Mutating a nanobody against a Burkholderiales carrier domain-containing protein

The target was a carrier domain-containing protein from Burkholderiales, possibly a single domain of it: MQISERLINVFSAVTQRDVTLDALRDKNLIETLGLNSVDALEVLIRVEGEFGIQIDDEDLSIDLVSSVDTLEQYIRNRLPAATA

The starting binder was this nanobody: QVQLVESGGALVQPGGSLRLSCAASGFTIDNALMRWYRQAPGKEREWVAGIFTEINAKKYEDSVKGRFTISRDDARNTVYLQMNSLKPEDTAVYYCAKFEFDEGGYLLSYWGQGTQVTVSS

In silico complex, binder last:
Amino acid sequence: MQISERLINVFSAVTQRDVTLDALRDKNLIETLGLNSVDALEVLIRVEGEFGIQIDDEDLSIDLVSSVDTLEQYIRNRLPAATA
Amino acid sequence: QVQLVESGGALVQPGGSLRLSCAASGFTIDNALMRWYRQAPGKEREWVAGIFTEINAKKYEDSVKGRFTISRDDARNTVYLQMNSLKPEDTAVYYCAKFEFDEGGYLLSYWGQGTQVTVSS
């Protein structure tokens, strides 16, 4: 499963809604999903659990949850190679 | 105003146990990102454990897994760090911190003043 498809599960868990990648691609996630600041933290915490990565204090930023592409790229850079 | 007050630090022998408390005021801990850090003399502050209370998600640094347990008591608005099987390398000032995003989307952090844990024979 691609990183972006696994991210949909995270967004669905935080918002308690069914969401699709097509609905979120090229959109601002905060506005599109109506995330408050606690929701944005929850997204990042669930990403850590879903992908088995650690987001360092310095990298915790609402900008990470602003787009699917930004978040996907961050995750890809932190995953071990050959996890495909 | 957000305030965090740590307590429970003490001198203890190797193999001993301590429970640290982080009493919070100015917010309720039921939907907060709370973490414990420690700083030994001459070293950088390092992350030890964290809890995101909204979903009760807990995480630990590798060297403390199985020995330390983070927990919460919402009625007392307090987060705990139970430290078992203490080793001399656990000697440090332990800090409690709370994290949130500000209006501009930047991370704000609030810190207590720390509590000293010393593990020596």
């Amino acid at each position: 499963m691609q990183i972006s498809e696994r991210l949909i599960n995270v967004f669905s868990a935080v918002t308690q809604r069914d969401v699709t990648l097509d609905a979120l691609r090229d959109k601002n996630l905060i506005e599109t999903l109506g995330l408050n600041s606690v929701d944005a933290l929850e997204v990042l915490i669930r990403v850590e659990g879903e992908f088995g990565i650690q987001i360092d204090d310095e990298d915790l930023s609402i900008d990470l949850v602003s787009s699917v592409d930004t978040l996907e790229q961050y995750i890809r850079n932190r995953l071990p190679a050959a996890t495909a | 105003q957000v305030q965090l007050v740590e307590s429970g630090g003490a001198l203890v022998q190797p193999g001993g146990s301590l429970r640290l408390s982080c009493a919070a005021s100015g917010f309720t801990i039921d939907n907060a990102l709370m973490r414990w850090y420690r700083q030994a003399p001459g070293k950088e502050r390092e992350w030890v454990a964290g809890i995101f209370t909204e979903i009760n998600a807990k995480k630990y640094e590798d060297s403390v897994k199985g020995r330390f347990t983070i927990s919460r008591d919402d009625a007392r608005n307090t987060v705990y760090l139970q430290m078992n099987s203490l080793k001399p390398e656990d000697t440090a000032v332990y800090y409690c911190a709370k994290f949130e995003f500000d209006e501009g989307g930047y991370l704000l952090s609030y810190w207590g003043q720390g509590t000293q844990v010393t593990v020596s024979s």

The site was mostly helical. Target Leu41, Leu44, Ile45, Leu60 and Ile62 formed a hydrophobic patch, with the acidic Asp39, Glu42, Glu48 and Asp57 and the basic Arg46 nearby. The nanobody met it with all three CDRs and a little framework. Numbering is sequential along each chain and follows no antibody scheme. All structures and binding effects here were computed, not measured.

The first mutation was F99V in CDR3, where the phenylalanine grazed target Leu41 and Asp57. It was predicted to enhance affinity and became the baseline, the design on which further mutations were made. Val99 still brushed Leu41, while packing against Asp57 passed from binder Tyr37 to Leu107. The smaller side chain may have let CDR3 settle more comfortably.

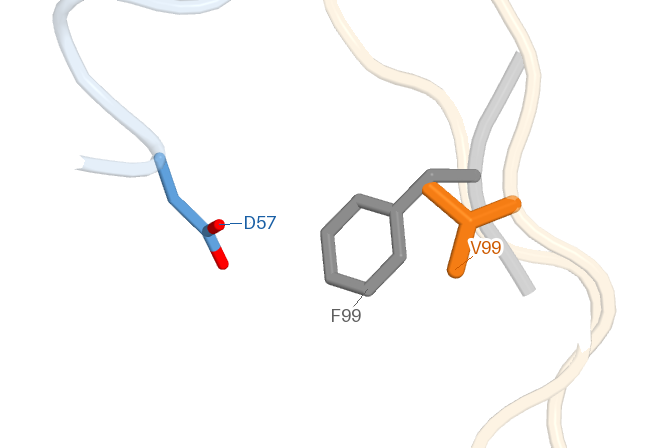
F99V beside target Asp57, with the old side chain gray, the new one orange and the target blue. Throughout, dashed lines are the polar contacts of just the one model drawn; the text counts only contacts that most of the models share.

Next came F52H/F101H/Y106N/L107F. In CDR2, Phe52 lay against target Val38, Glu42 and Ile45. In CDR3, Phe101 nestled among target Ala40, Leu41, Leu44, Leu60, Ser61 and Ile62, Tyr106 had no steady partner, and Leu107 met target Asp57 and Leu60. Against the baseline, predicted binding was judged far worse. No reliable pose emerged. More polar rings on the hydrophobic patch were a plausible cause, but the mutations could not be separated.

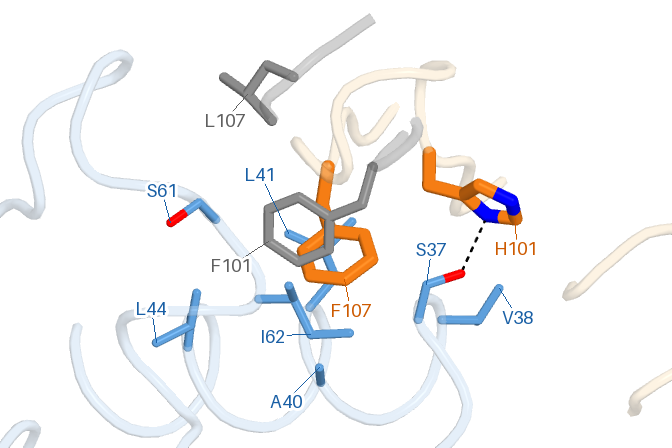
F101H/L107F with target Ser37, Val38, Ala40, Leu41, Leu44, Ser61 and Ile62.

F52L alone replaced the ring resting on target Val38, Glu42 and Ile45. Modelled binding deteriorated sharply, and the nanobody could not be placed with confidence. Since leucine is also hydrophobic, the ring's size and flat face probably mattered.

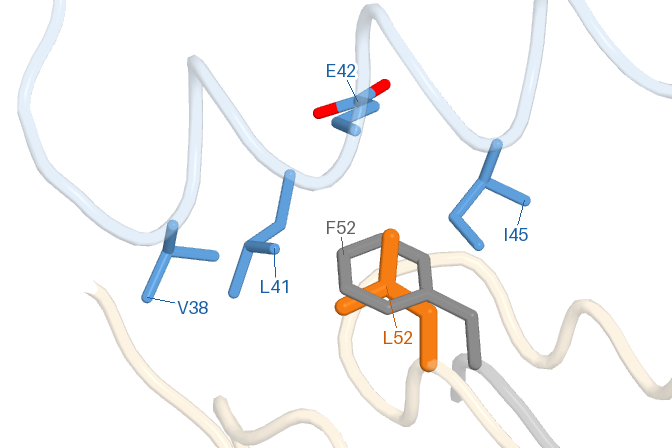
F52L with target Val38, Leu41, Glu42 and Ile45.

L33I/R35K changed CDR1, where Leu33 touched target Leu41 and Arg35 formed a salt bridge with target Asp57. The pair was predicted to reduce affinity greatly, leaving no trustworthy pose. Isoleucine branches closer to the backbone and lysine lacks arginine's reach and forked tip, so either could have spoiled a close fit.

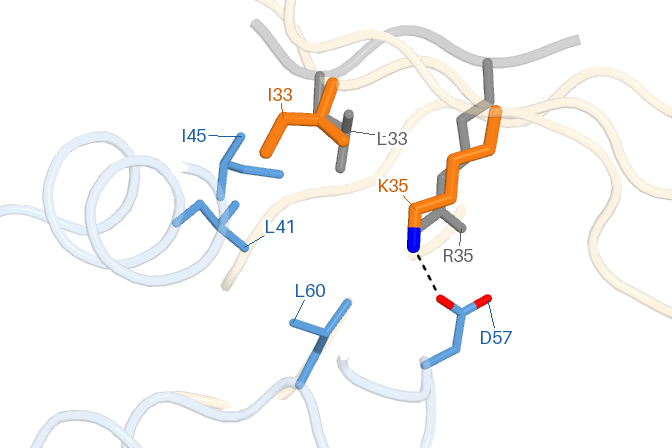
L33I/R35K with target Leu41, Ile45, Asp57 and Leu60.

V99M/G105E altered CDR3, where Val99 brushed target Leu41 and Gly105 made a backbone-to-backbone hydrogen bond with target Ile62. Computed binding was judged much worse than the baseline's. Without a dependable pose the cause was uncertain, though an added carboxylate may have suited this acidic surface poorly.

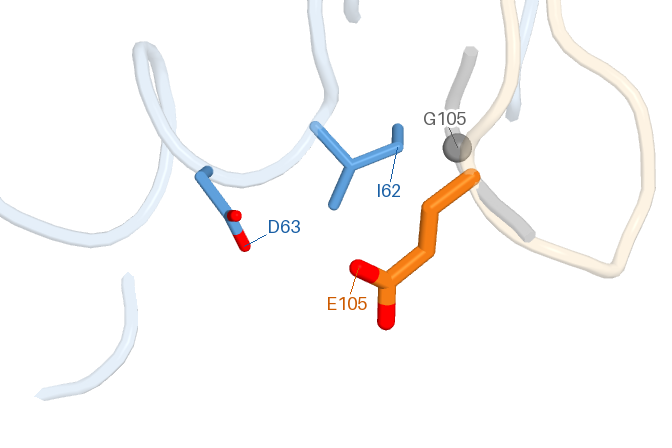
G105E with target Ile62 and Asp63.

F52V/I55L changed two CDR2 residues, Phe52 on target Val38, Glu42 and Ile45, and Ile55 on target Arg46. Relative to the baseline, predicted binding fell steeply, and no convincing complex formed. As with leucine, valine at 52 probably could not cover what the ring had, though this variant did not isolate it.

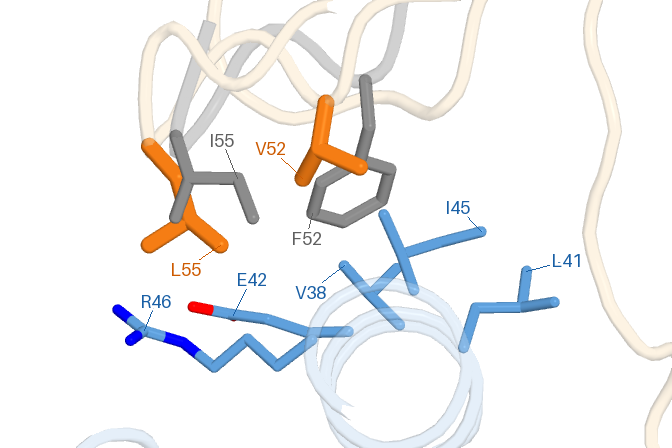
F52V/I55L with target Val38, Leu41, Glu42, Ile45 and Arg46.

F101V shortened the CDR3 side chain lying between target Ala40, Leu41 and Leu44 and the stretch from Leu60 to Ile62. The prediction was a large loss of affinity, with no reliable pose. Phe101 appeared to be an anchor, filling a hydrophobic space too large for valine.

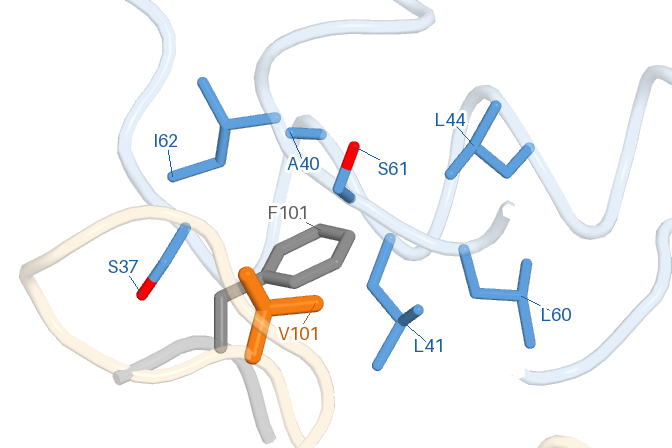
F101V with target Ser37, Ala40, Leu41, Leu44, Leu60, Ser61 and Ile62.

N31F/L33V/I55R/K59Y spanned CDR1 and CDR2. Asn31 grazed target Val38, Leu33 and Ile55 touched target Leu41 and Arg46 respectively, and Lys59 paired with target Glu48. Modelled binding was judged worse than the baseline's. Phe31 found no steady partner, Val33 kept Leu41, Arg55 reached target Glu42 and the Val14 backbone, and Tyr59 lay on target Ile45. Binder Arg35 switched from target Asp57 to Glu48, and framework Trp47 met target Glu48 and the Ile53 backbone. The nanobody seemed to have shifted, making new contacts that did not repay those lost.

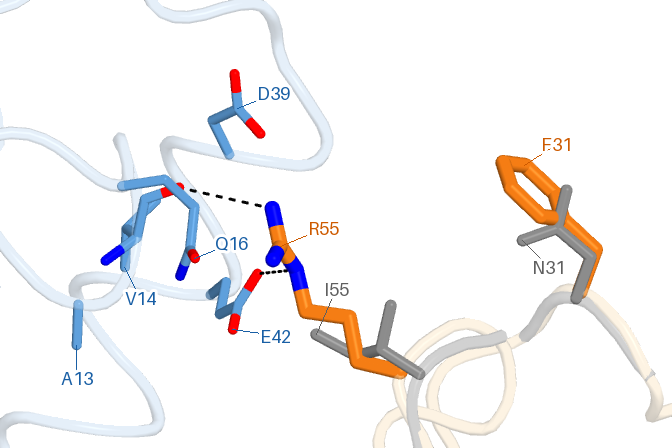
I55R/N31F with target Ala13, Val14, Gln16, Asp39 and Glu42, the old binder laid onto the new pose.

In N31G/E54R/G105Y/S109T, the outgoing Asn31 grazed target Val38, Glu54 in CDR2 sat near the like-charged target Glu42, Gly105 bonded to the target Ile62 backbone, and Ser109 in CDR3 had no steady contact. Predicted binding improved, and this became the baseline. Arg54 formed salt bridges with target Asp39 and Glu42, lay against Val38 and hydrogen-bonded to its backbone. Tyr105 spread over target Ile30, Asn36, Ser37, Ala40 and Ile62 and bonded to the Leu35 backbone. Gly31 and Thr109 added no contacts, while binder Lys59 lost its salt bridge and Phe101 and Leu107 lost some packing. Turning repulsion into attraction at 54 was an appealing explanation, but the gain belonged to the whole set.

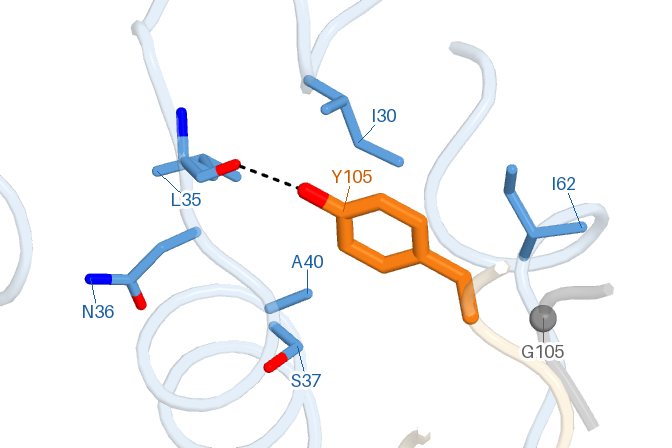
G105Y with target Ile30, Leu35, Asn36, Ser37, Ala40 and Ile62.

R35V/D102H replaced the arginine paired with target Asp57 and a CDR3 aspartate that skimmed target Ser37. It was predicted to be strongly affinity-reducing and gave no credible pose. Loss of the salt bridge was a likely contributor, although His102 could also have interfered.

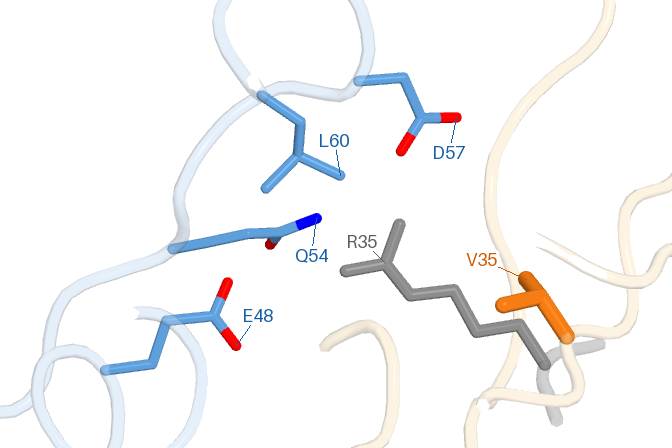
R35V with target Glu48, Gln54, Asp57 and Leu60.

G31N/L33D/R54S/K59N followed. Gly31 brushed target Val38, Leu33 covered target Leu41 and Ile45, Arg54 engaged target Val38, Asp39 and Glu42, and Lys59 leaned on target Glu48 and Gln54. Computed binding was judged far worse than the baseline's, and the pose was unresolved. Removing two positive charges and putting a carboxylate against hydrophobic residues probably opposed both features of the site.

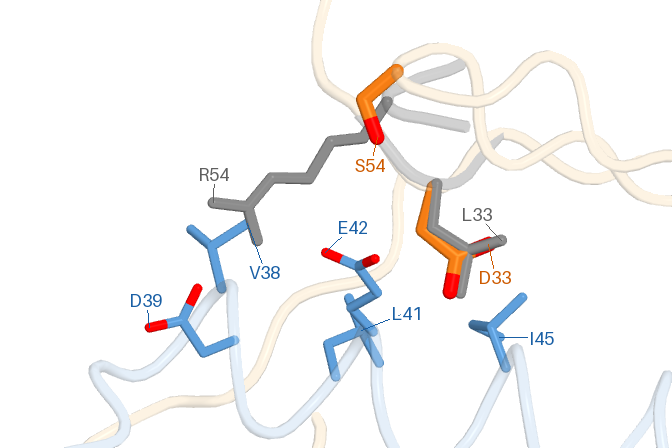
R54S/L33D laid onto the earlier design's pose, with target Val38, Asp39, Leu41, Glu42 and Ile45.

G31A/Y105G added a methyl group beside target Val38 and removed the ring covering target Ile30, Asn36, Ser37, Ala40 and Ile62. Modelled binding improved, and both mutations entered the baseline. Ala31 still only grazed Val38, while Gly105 recovered its backbone bond with Ile62. Binder Phe52 picked up target Val38 and Leu41, and Lys59 regained its salt bridge with target Glu48, though framework Trp47 left target Gln54. The tyrosine's broad contacts were evidently dispensable, and the rest of the interface may have seated better in this variant.

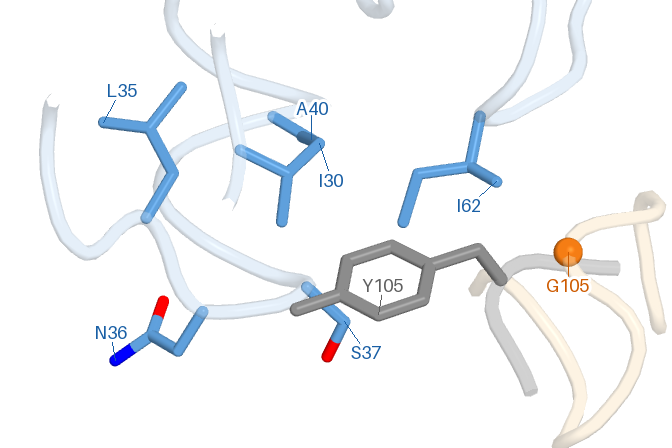
Y105G with target Ile30, Leu35, Asn36, Ser37, Ala40 and Ile62.

R35M/Y106G changed the partner of target Asp57 and a CDR3 tyrosine now resting on target Ser61. It was predicted to reduce affinity. Neither new residue held a steady contact, and binder Leu107 slipped off Asp57. Methionine offers length without charge, so the missing salt bridge was again suspect, alongside the missing ring.

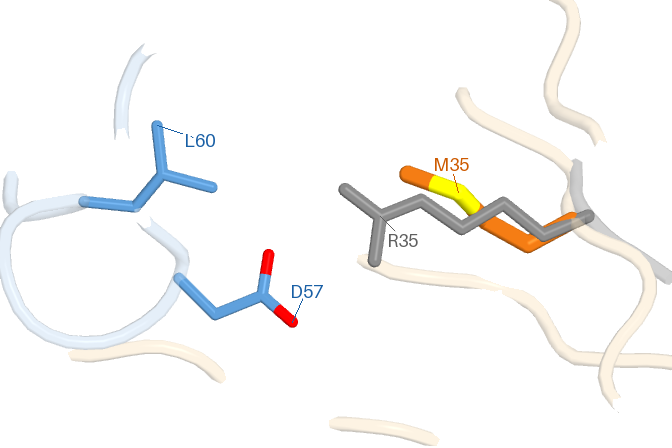
R35M with target Asp57 and Leu60.

K59Y, this time alone, replaced the CDR2 lysine paired with target Glu48. Against the baseline, predicted binding was judged worse. Tyr59 lay on target Ile45 and hydrogen-bonded to its backbone, but this apparently counted for less than the charge pair.

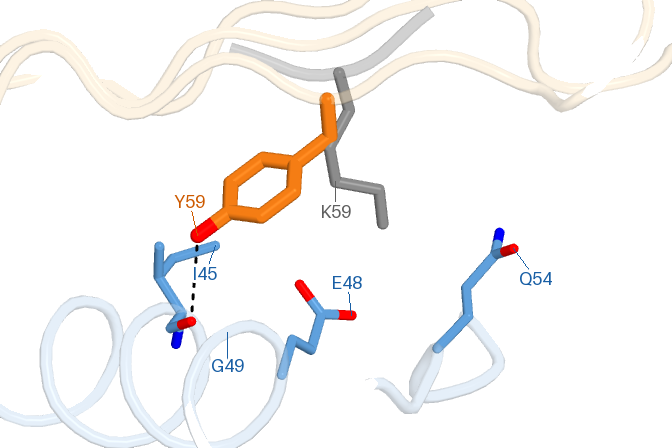
K59Y with target Ile45, Glu48, Gly49 and Gln54.

F52I exchanged the ring that now covered target Val38, Leu41, Glu42 and Ile45. Computed binding deteriorated severely, with no dependable pose. Isoleucine thus behaved like leucine, strengthening the inference that this helical surface called for a broad aromatic face.

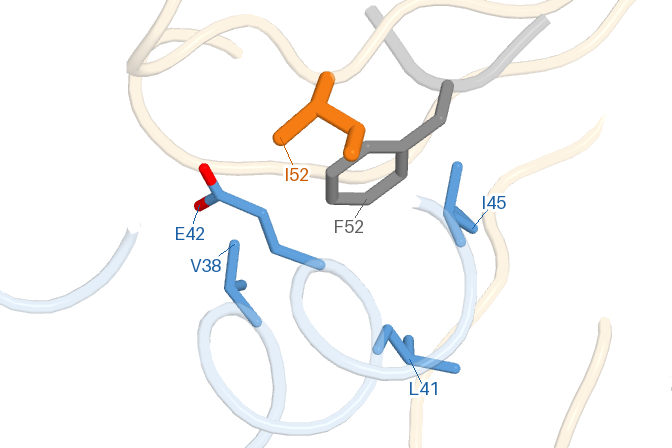
F52I with target Val38, Leu41, Glu42 and Ile45.

I55L moved the branch point of the CDR2 side chain touching target Glu42 and Arg46. It was predicted to be roughly affinity-neutral, and the baseline kept isoleucine. Leu55 retained both contacts and added target Ile45. This tolerance suggested that F52V had caused the earlier F52V/I55L loss, albeit on a different baseline.

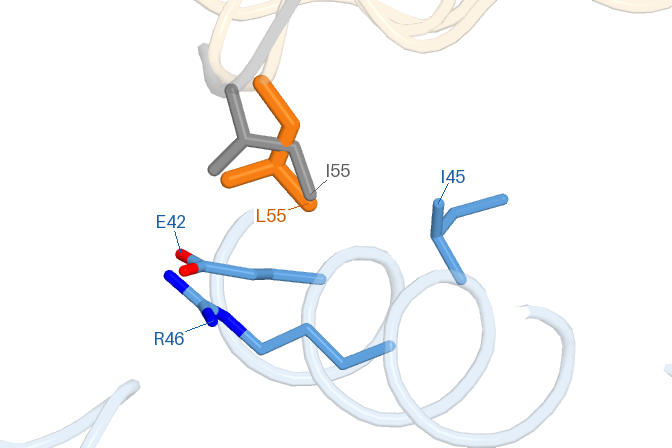
I55L with target Glu42, Ile45 and Arg46.

In A31G/V99F/Y106H/L108K, the outgoing Ala31 and Val99 lightly touched target Val38 and Leu41 respectively, Tyr106 rested on target Ser61, and Leu108 in CDR3 had no steady partner. Modelled binding was judged worse than the baseline's. Gly31 still grazed Val38, and His106 and Lys108 made no lasting contact. Phe99 pressed on target Asp57 while binder Leu107 left it, and Lys59 traded target Glu48 for the Ile53 backbone. That fitted the earlier preference for valine at 99, though the other mutations could have contributed.

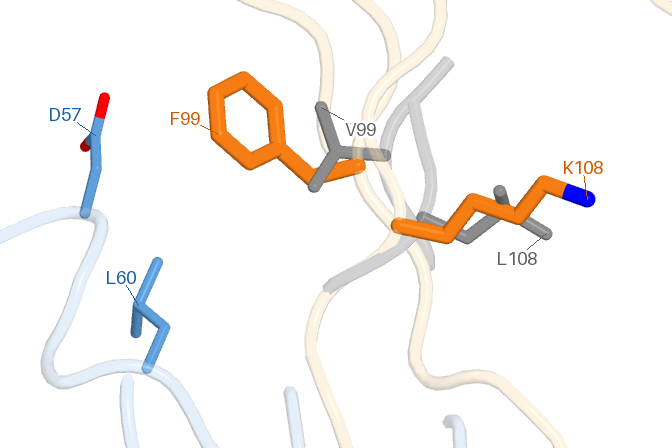
V99F/L108K with target Asp57 and Leu60.

R54Y replaced the arginine that lay on target Val38 and bridged Asp39 and Glu42. Relative to the baseline, predicted binding dropped steeply. Tyr54 merely leaned on Glu42, and binder Phe52 lost Val38. This single mutation showed the value of Arg54, most likely through its positive charge beside the two carboxylates.

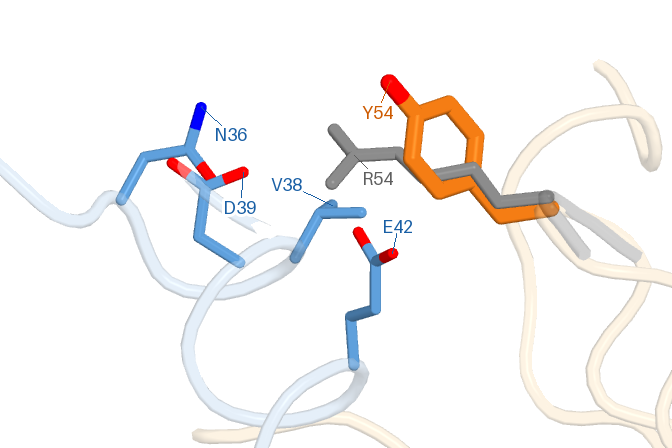
R54Y with target Asn36, Val38, Asp39 and Glu42.

G104S altered a CDR3 glycine with no steady target contact. Predicted affinity was about the same, and the mutation was not kept. Ser104 found no partner either, presumably lying too far from the target to matter.

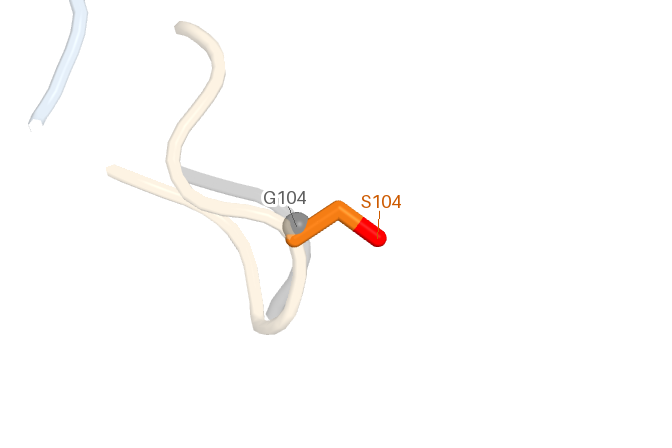
G104S, with no target residue close enough to be drawn.

The best design overall was the baseline reached with G31A/Y105G, which differed from the start by N31A/E54R/F99V/S109T. It was predicted to bind far better than the starting nanobody, through a confidently modelled interface. Its sequence was: QVQLVESGGALVQPGGSLRLSCAASGFTIDAALMRWYRQAPGKEREWVAGIFTRINAKKYEDSVKGRFTISRDDARNTVYLQMNSLKPEDTAVYYCAKVEFDEGGYLLTYWGQGTQVTVSS

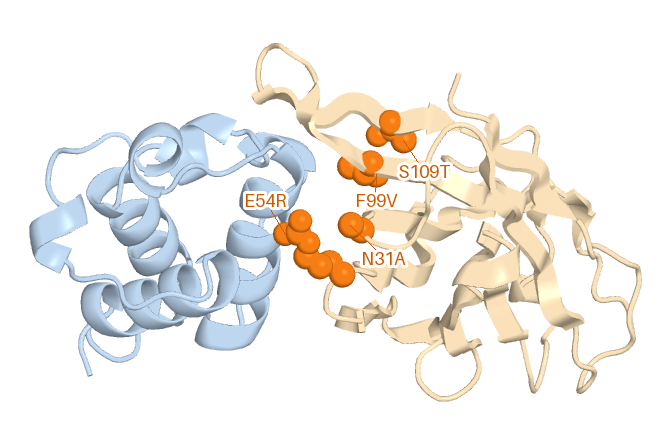
The whole final complex, with the target pale blue, the binder pale orange and side chains that differ from the start as orange spheres.

The predictions favored a binder with a closely fitted hydrophobic center and positive charges around it. At the center, binder Phe101 filled the space lined by target Leu41, Leu44, Leu60 and Ile62, Phe52 covered the target helix from Val38 to Ile45, and Leu33 touched target Leu41. Around them, binder Arg54 paired with target Asp39 and Glu42, Lys59 with target Glu48, and Arg35 with target Asp57, although binder positions 33 and 35 were only ever changed alongside others. In CDR3 the predictions preferred valine to phenylalanine at 99 and, less certainly, glycine at 105, bonded to the target Ile62 backbone. Leucine at binder position 55 and serine at 104 were tolerated. The changes to avoid were smaller aliphatic residues at 52 or 101, the exchange of a salt-bridging residue for a neutral one even when it made new contacts, and probably any added acid facing this site.